The target is a DNA-binding PadR family transcriptional regulator.

Target sequence: MSTSLTRNSFWILTALAQGRRHGYDIMREVASLSDGGVVLKATSLYAALERLAGEGLIVSDGEEIVDGRARRYYRLTDEGGDALDEEVRALEARAAIAKARMNALRRLKAGPARPARARGATA

Starting minibinder sequence: MSEEEIQKMVDAAEKLAKGGVSAKEIFKGLSDDEKNLAMVLSMMFDSSEDDLVDGLKEQLKSLSEEDARRLAKAYVERRKENQ

Modelled complex:
Amino acid sequence: MSTSLTRNSFWILTALAQGRRHGYDIMREVASLSDGGVVLKATSLYAALERLAGEGLIVSDGEEIVDGRARRYYRLTDEGGDALDEEVRALEARAAIAKARMNALRRLKAGPARPARARGATA
Amino acid sequence: MSEEEIQKMVDAAEKLAKGGVSAKEIFKGLSDDEKNLAMVLSMMFDSSEDDLVDGLKEQLKSLSEEDARRLAKAYVERRKENQ
Repeated sequence: MSTSLTRNSFWILTALAQGRRHGYDIMREVASLSDGGVVLKATSLYAALERLAGEGLIVSDGEEIVDGRARRYYRLTDEGGDALDEEVRALEARAAIAKARMNALRRLKAGPARPARARGATA
Repeated sequence: MSEEEIQKMVDAAEKLAKGGVSAKEIFKGLSDDEKNLAMVLSMMFDSSEDDLVDGLKEQLKSLSEEDARRLAKAYVERRKENQ
């Protein structure tokens, strides 16, 4: 089963990994965590929250009532945490492949620089 | 921005914040920009007028400072009426 996360979903789940948050706070945290790379429209955030809840990756976790208005909080589910973990592992794997290719390219241009690596199979 | 547009967004924001009606039903007859601004207001229902202005302008860059202030002020006034 594919658990690939969209870019927006990745940051939303990341924002919830440290505790429950209400909608506006999620929007601010996503912008902060992504260093401005993801700035969600409020309607896009609302739609993403509904979709992620429907997929079981997040869940409503209480309300704060202020003058008859509800501040709804969301939290990450266990399934949401697993999806985030899997995406992190996928991102790390992709980065490792690219880094290896860039290191090989550097060796071809500069000649062998580090033949004795500490990591790997056998010495 | 007309006063009618402002009141339409404020009405939608109150309904979104209070719950009980689906966003799909609330958004009937609103443009995409109006939907977005109404959602911002609802998420920031207890924020100051100044914070609302900042949030509205962040969410719609074409929105003038004057119109953002008019909308925020109308929403703050609606909150006082419902206290």

All structures and binding outcomes described here were computed, not measured.

## Glutamine 59 to methionine

The first design changed the binder's glutamine 59 to methionine, in helix 4. The glutamine had hydrogen-bonded to the backbone of the target's Leu40 and Ala42 and rested against Lys41 between them. According to the prediction, the change likely diminished binding, so the starting design remained the incumbent, the best so far. Methionine lay against the target's Met27, Lys41 and Ala42, but those contacts apparently could not replace the amide's hydrogen bonds.

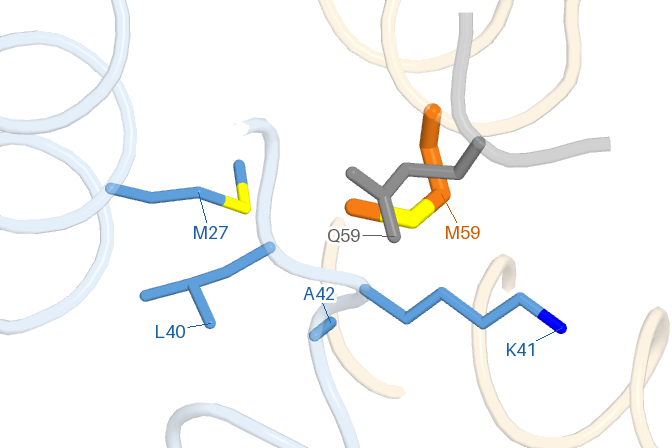
Glutamine 59 to methionine, with the old side chain in gray, the new one in orange and the target's Met27, Leu40, Lys41 and Ala42 in blue. In every panel, a dashed line is a polar contact in that particular model; only those that persist from model to model count as bonds in the text.

## Glutamine 59 to isoleucine

Changing the binder's glutamine 59 to isoleucine put a branched hydrocarbon where the amide had met the target backbone. This variant was predicted to bind far more weakly and was dropped. It could not be placed on the target with confidence, so I can only infer that lost hydrogen bonds and a poor fit combined against it.

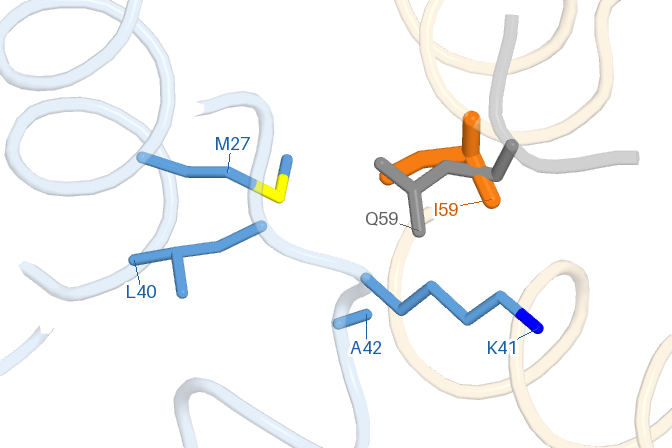
Glutamine 59 to isoleucine, with the target's Met27, Leu40, Lys41 and Ala42.

## Methionine 44 to valine

In the binder's loop after helix 3, methionine 44 to valine shortened a side chain that leaned on the target's Tyr24. The modelled variant associated less readily than the incumbent and was set aside. Valine still reached Tyr24, but the binder's Glu14 lost its salt bridge to target Arg69, and its Phe45 left target Val66. A residue of different shape may have shifted how the loop sat.

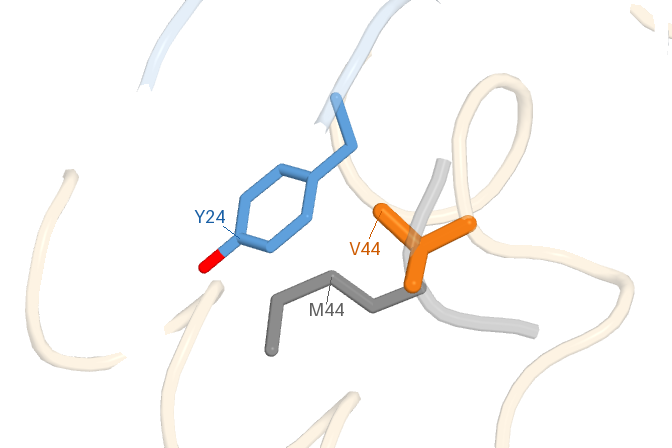
Methionine 44 to valine, beside the target's Tyr24.

## Glutamine 59 to leucine

The binder's glutamine 59 to leucine kept roughly the size of the residue that bonded to the backbone of target Leu40 and Ala42, while removing its polarity. In the prediction this appeared severely detrimental to binding, and the glutamine stayed. No reliable binding arrangement emerged, which suggests that similar bulk was no substitute for hydrogen bonding.

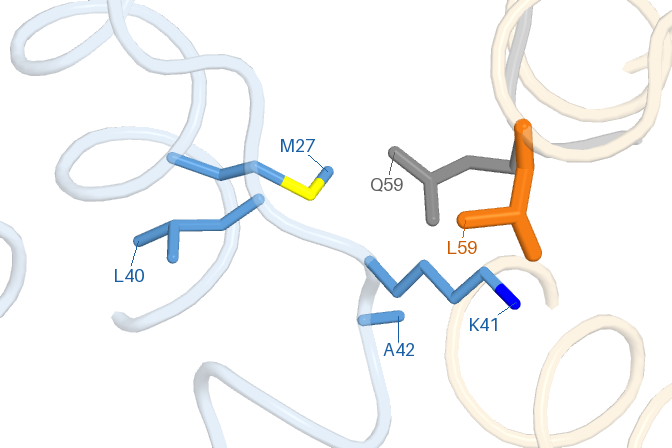
Glutamine 59 to leucine, superimposed on the earlier design's pose, with the target's Met27, Leu40, Lys41 and Ala42.

## Arginine 78 to lysine

In binder helix 5, arginine 78 to lysine replaced a residue that only grazed the target's Arg69. Following this change, the binder was expected to hold the target more tightly, and it became the incumbent. Lys78 made no lasting target contact, but its neighbor Arg79 gained a backbone hydrogen bond with target Arg69. With the charge unchanged, the benefit was probably indirect, perhaps a small settling of the helix.

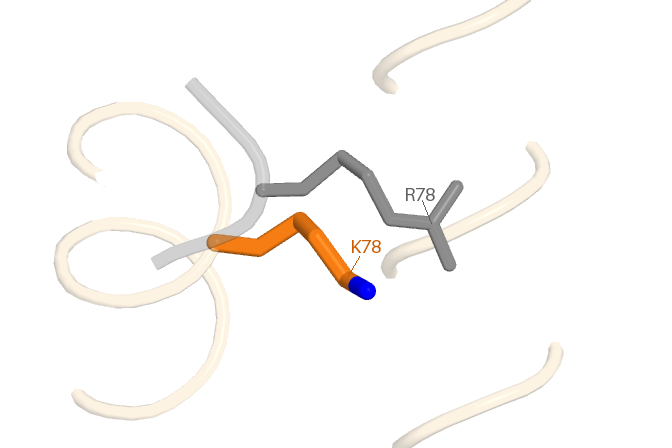
Arginine 78 to lysine, with no target residue near enough to be drawn.

## Alanine 17 to phenylalanine

Alanine 17 to phenylalanine enlarged a residue in binder helix 1 that sat against the target's Arg69 and shared a backbone-to-backbone hydrogen bond with its Ala70. The calculation indicated that this likely weakened binding, and it was not kept. The ring touched both target residues, but the backbone bond disappeared, as did the bond from binder Arg79. The extra bulk plausibly held the main chains apart.

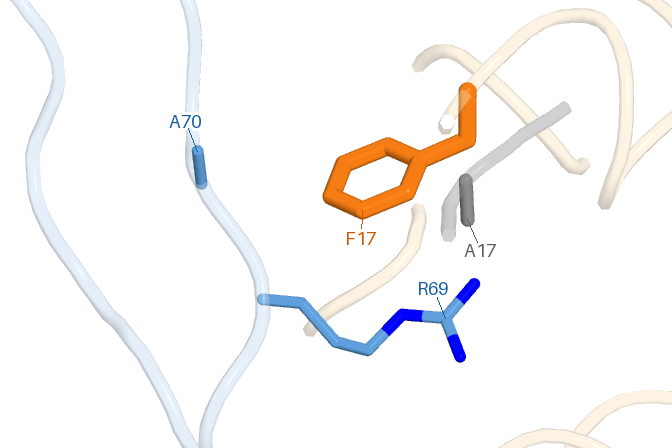
Alanine 17 to phenylalanine, with the target's Arg69 and Ala70.

## Glutamine 59 to methionine, alongside Lys78

Glutamine 59 to methionine came up again, now in the binder carrying Lys78. Here the glutamine touched the target's Met27 and Lys41 and bonded to the backbone of its Leu40 and Ala42. All told, the variant was computed to bind more weakly, leaving the incumbent in place. Methionine again met target Met27, Lys41 and Ala42 without the hydrogen bonds, whose loss remained the likeliest cause.

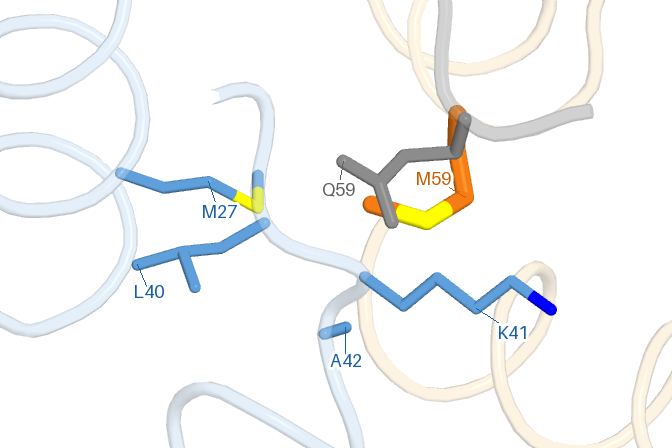
Glutamine 59 to methionine in the Lys78 binder, with the target's Met27, Leu40, Lys41 and Ala42.

## Methionine 44 to tyrosine

Methionine 44 to tyrosine introduced an aromatic ring where the binder's loop rested on the target's Tyr24. This design was predicted to associate much less readily than the incumbent and was discarded. The new tyrosine found no stable contact, and the binder's Lys18 contact and Arg79 hydrogen bond with target Arg69 were lost. Taken with the valine result, this suggests that the site suited a slender, flexible chain.

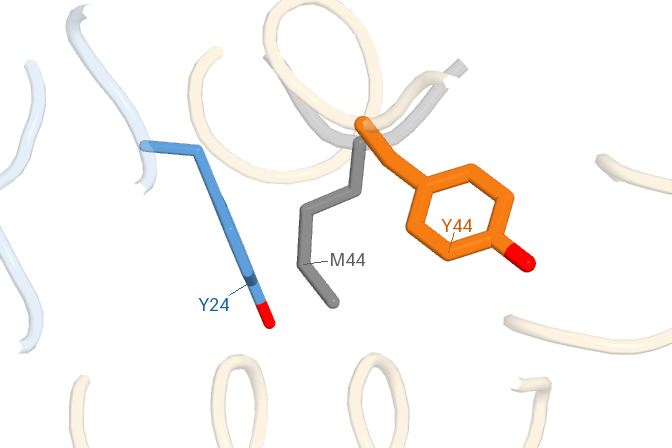
Methionine 44 to tyrosine, with the target's Tyr24.

## Asparagine 82 to aspartate

Near the end of binder helix 5, asparagine 82 to aspartate put a negative charge on a residue that just brushed the target's Arg69. The change appeared inconsequential for predicted binding and was not carried forward. Asp82 lay against Arg69 and formed a salt bridge with it, while the binder's Arg79 lost its backbone hydrogen bond to the same residue. The gain and loss may have cancelled.

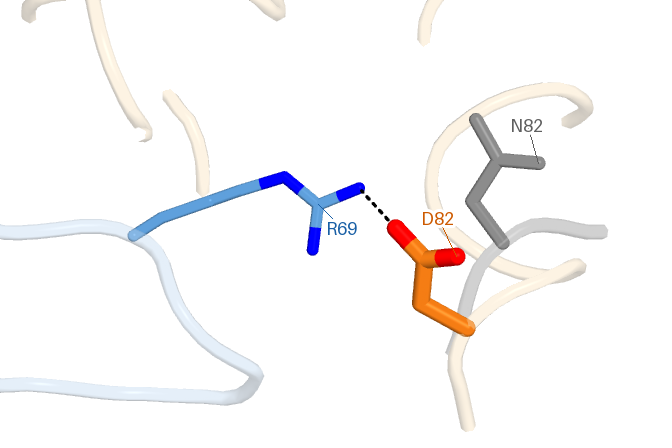
Asparagine 82 to aspartate, beside the target's Arg69.

## Aspartate 46 to isoleucine

Aspartate 46 to isoleucine removed the charge from a binder loop residue that formed a salt bridge with the target's Arg71. Afterward the binder was expected to hold less tightly, so the aspartate was retained. Isoleucine made contact with the target's Val66 and Arg71, but nonpolar packing beside an arginine was presumably worth less than the charge pair.

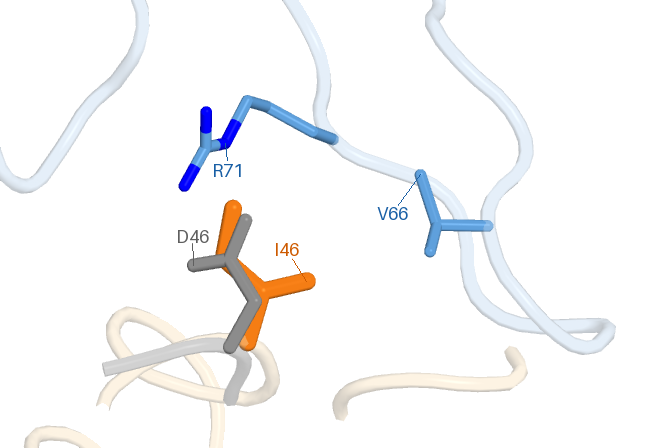
Aspartate 46 to isoleucine, with the target's Val66 and Arg71.

## Methionine 39 to lysine

In binder helix 3, methionine 39 to lysine placed a charge on a side chain lying against the target's Ala42 and Tyr46. Going by the model, this likely reduced binding, and the incumbent stood. Lysine kept both contacts and also reached target Thr43, so lost packing does not explain the result. The cost may have come from partly shielding a charge from water with no acidic partner.

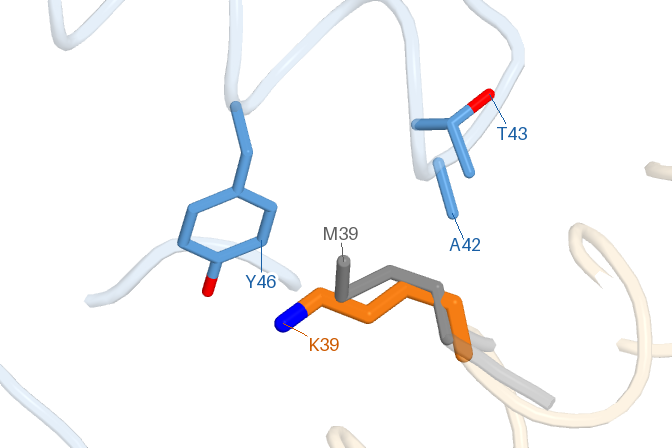
Methionine 39 to lysine, with the target's Ala42, Thr43 and Tyr46.

## Alanine 23 to isoleucine

Alanine 23 to isoleucine enlarged a residue in binder helix 2 that had no consistent target contact in the incumbent. This variant was predicted to bind more strongly and took over as the incumbent, carrying Ile23 along with Lys78. Isoleucine settled against the target's Tyr46, and no other contacts changed. The longer side chain probably covered aromatic surface that alanine could not reliably reach.

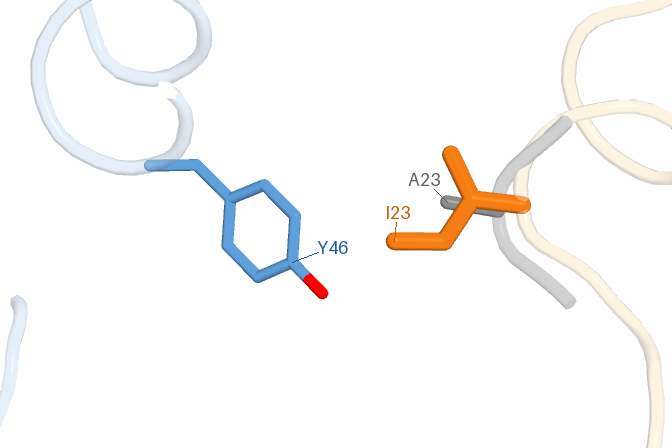
Alanine 23 to isoleucine, beside the target's Tyr46.

## Glutamine 59 to alanine

Glutamine 59 to alanine trimmed away the binder side chain that touched target Met27 and Lys41 and bonded to the backbone of target Leu40 and Ala42. As modelled, the variant associated less readily than the incumbent and was dropped. Alanine made no steady contact, and the binder's Asn36 lost its bond to the backbone of target Thr43. Since so small a residue is unlikely to clash, the result pointed to the value of glutamine's own interactions.

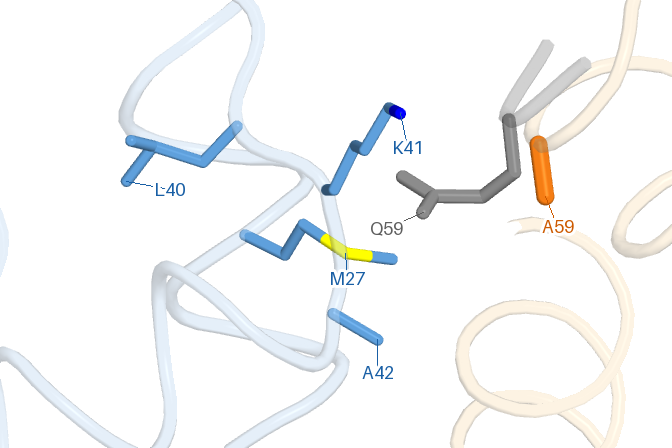
Glutamine 59 to alanine, with the target's Met27, Leu40, Lys41 and Ala42.

## Alanine 17 to glutamate

Alanine 17 to glutamate put an acid where the binder touched the target's Arg69 and paired with the backbone of its Ala70. The change appeared harmful to computed binding and was not adopted. Glutamate did form a salt bridge with Arg69, but the backbone bond to Ala70 and the bond from binder Arg79 both vanished, as they had with phenylalanine. A close main-chain approach seemed to matter more than complementary charge.

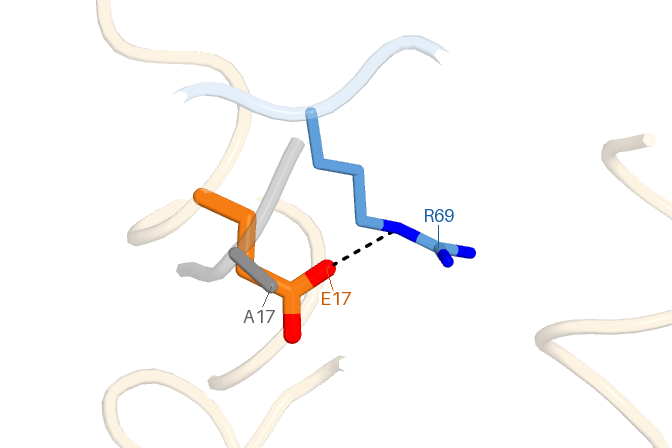
Alanine 17 to glutamate, beside the target's Arg69.

## Phenylalanine 45 to alanine

Phenylalanine 45 to alanine removed a ring in the binder's loop that lay across the target's Val66, Arg69, Ala70 and Arg71. With this change the binder was expected to grip less tightly, and the incumbent was unchanged. Of those four, alanine reached only Arg69, which also lost its contacts with the binder's Lys18 and Arg79. Binder Glu58 gained polar contacts with target Tyr24 and Arg28, but these apparently did not make up for the lost packing.

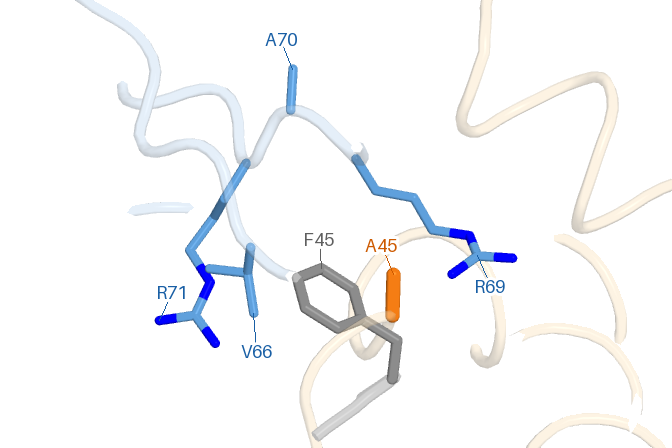
Phenylalanine 45 to alanine, with the target's Val66, Arg69, Ala70 and Arg71.

## Phenylalanine 45 to valine

The binder's phenylalanine 45 to valine offered a medium-sized hydrophobic group to the same target patch of Val66, Arg69, Ala70 and Arg71. The prediction suggested little or no effect on binding, so phenylalanine stayed. Valine held on to target Val66 and Arg69, and packing appeared elsewhere, including binder Val40 against target Tyr24 and binder Met43 against target Leu45. Some nonpolar bulk seemed necessary here, though it did not have to be aromatic.

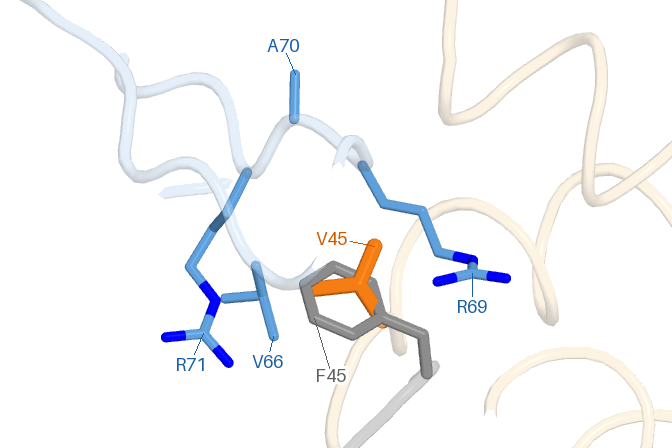
Phenylalanine 45 to valine, with the target's Val66, Arg69, Ala70 and Arg71.

## Valine 40 to leucine

In binder helix 3, valine 40 to leucine lengthened a side chain that made only glancing contact with the target's Ala42. Overall, this variant was computed to bind more strongly, and Leu40 joined Ile23 and Lys78 in the incumbent. Leucine reached the target's Tyr24 and Met27 without disturbing other contacts. Its extra carbon probably let it fill a hydrophobic gap that valine had left open.

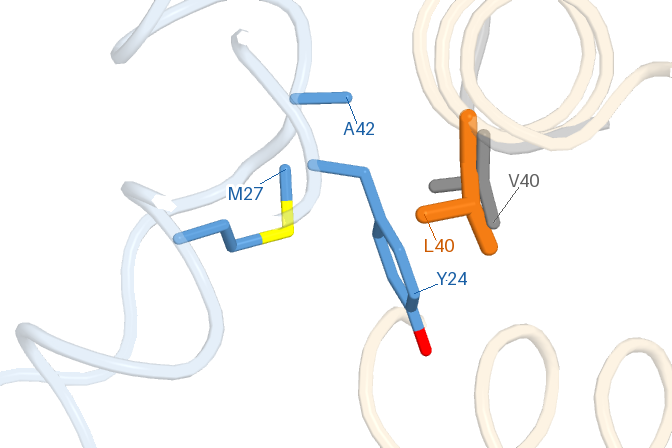
Valine 40 to leucine, with the target's Tyr24, Met27 and Ala42.

## Asparagine 36 to serine

Asparagine 36 to serine shortened a residue in binder helix 3 that touched the target's Lys41 and hydrogen-bonded to the backbone of its Ala42 and Thr43. The variant was predicted to associate about as readily as the incumbent and did not replace it. Serine kept the Lys41 contact but lost the hydrogen bonds. A new salt bridge between binder Asp33 and target Lys41 may have compensated.

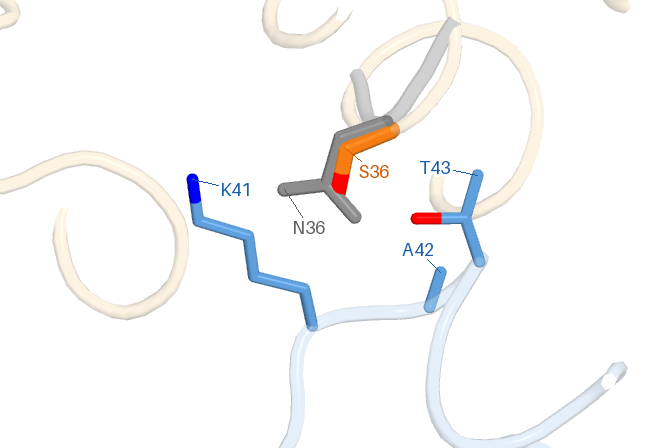
Asparagine 36 to serine, with the target's Lys41, Ala42 and Thr43.

## Leucine 40 to phenylalanine

Leucine 40 to phenylalanine enlarged the binder side chain resting on the target's Tyr24 and Met27. In the model this appeared unfavorable for binding, and leucine was kept. The ring touched the same two residues and nothing was lost elsewhere, so the contacts do not explain the decline. Phenylalanine may simply have been too large or rigid for the space.

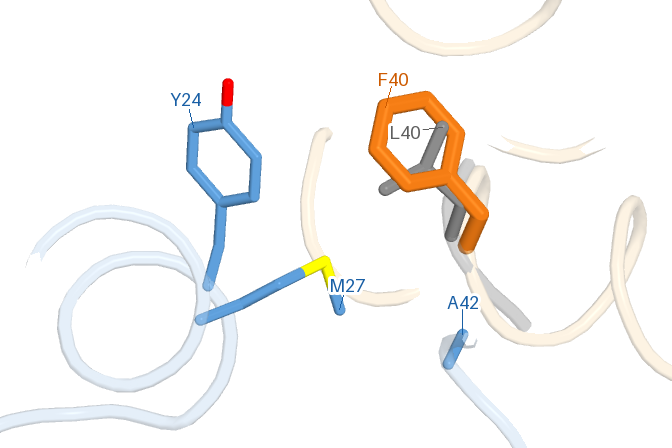
Leucine 40 to phenylalanine, with the target's Tyr24, Met27 and Ala42.

## The resulting design

The best design overall combined arginine 78 to lysine, alanine 23 to isoleucine and valine 40 to leucine. It was predicted to bind far better than the starting design, and its interface was modelled with confidence.

Final sequence: MSEEEIQKMVDAAEKLAKGGVSIKEIFKGLSDDEKNLAMLLSMMFDSSEDDLVDGLKEQLKSLSEEDARRLAKAYVEKRKENQ

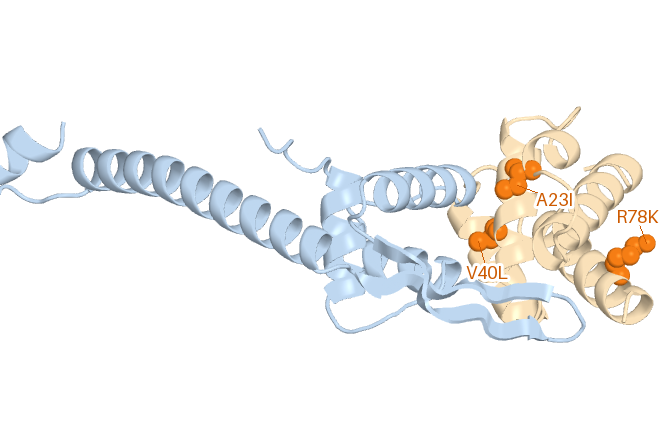
The whole final complex, with the target in pale blue, the binder in pale orange and the side chains that differ from the start as orange spheres.

## What this target wants from a binder

The predictions favored a polar anchor surrounded by well-fitted hydrophobic packing. The anchor was the binder's Gln59, which hydrogen-bonded to the backbone of target Leu40 and Ala42. Every replacement tried lowered predicted binding, leucine and isoleucine most of all. The binder's Asn36 also bonded to this stretch of backbone, but serine was tolerated there.

Around the target's Tyr24 and Met27, the models preferred leucine at binder position 40 and methionine at 44, with valine and the aromatic residue tried faring worse at each. Against target Tyr46, they favored isoleucine over alanine at binder position 23 and methionine over lysine at 39.

Along the target's Val66 to Arg71, they favored a small alanine at binder position 17 to allow backbone pairing, phenylalanine or valine at 45, and aspartate at 46 to pair with target Arg71. Lysine was preferred to arginine at binder position 78, probably for indirect reasons.

The predictions argued against trading the hydrogen bonds of binder Gln59 or the salt bridge of its Asp46 for nonpolar contact. Nor did they reward new salt bridges to target Arg69, both of which came with the loss of backbone hydrogen bonding. Added bulk paid off where a small binder residue fell short of nonpolar target surface and a larger aliphatic one could reach it while leaving the existing contacts intact.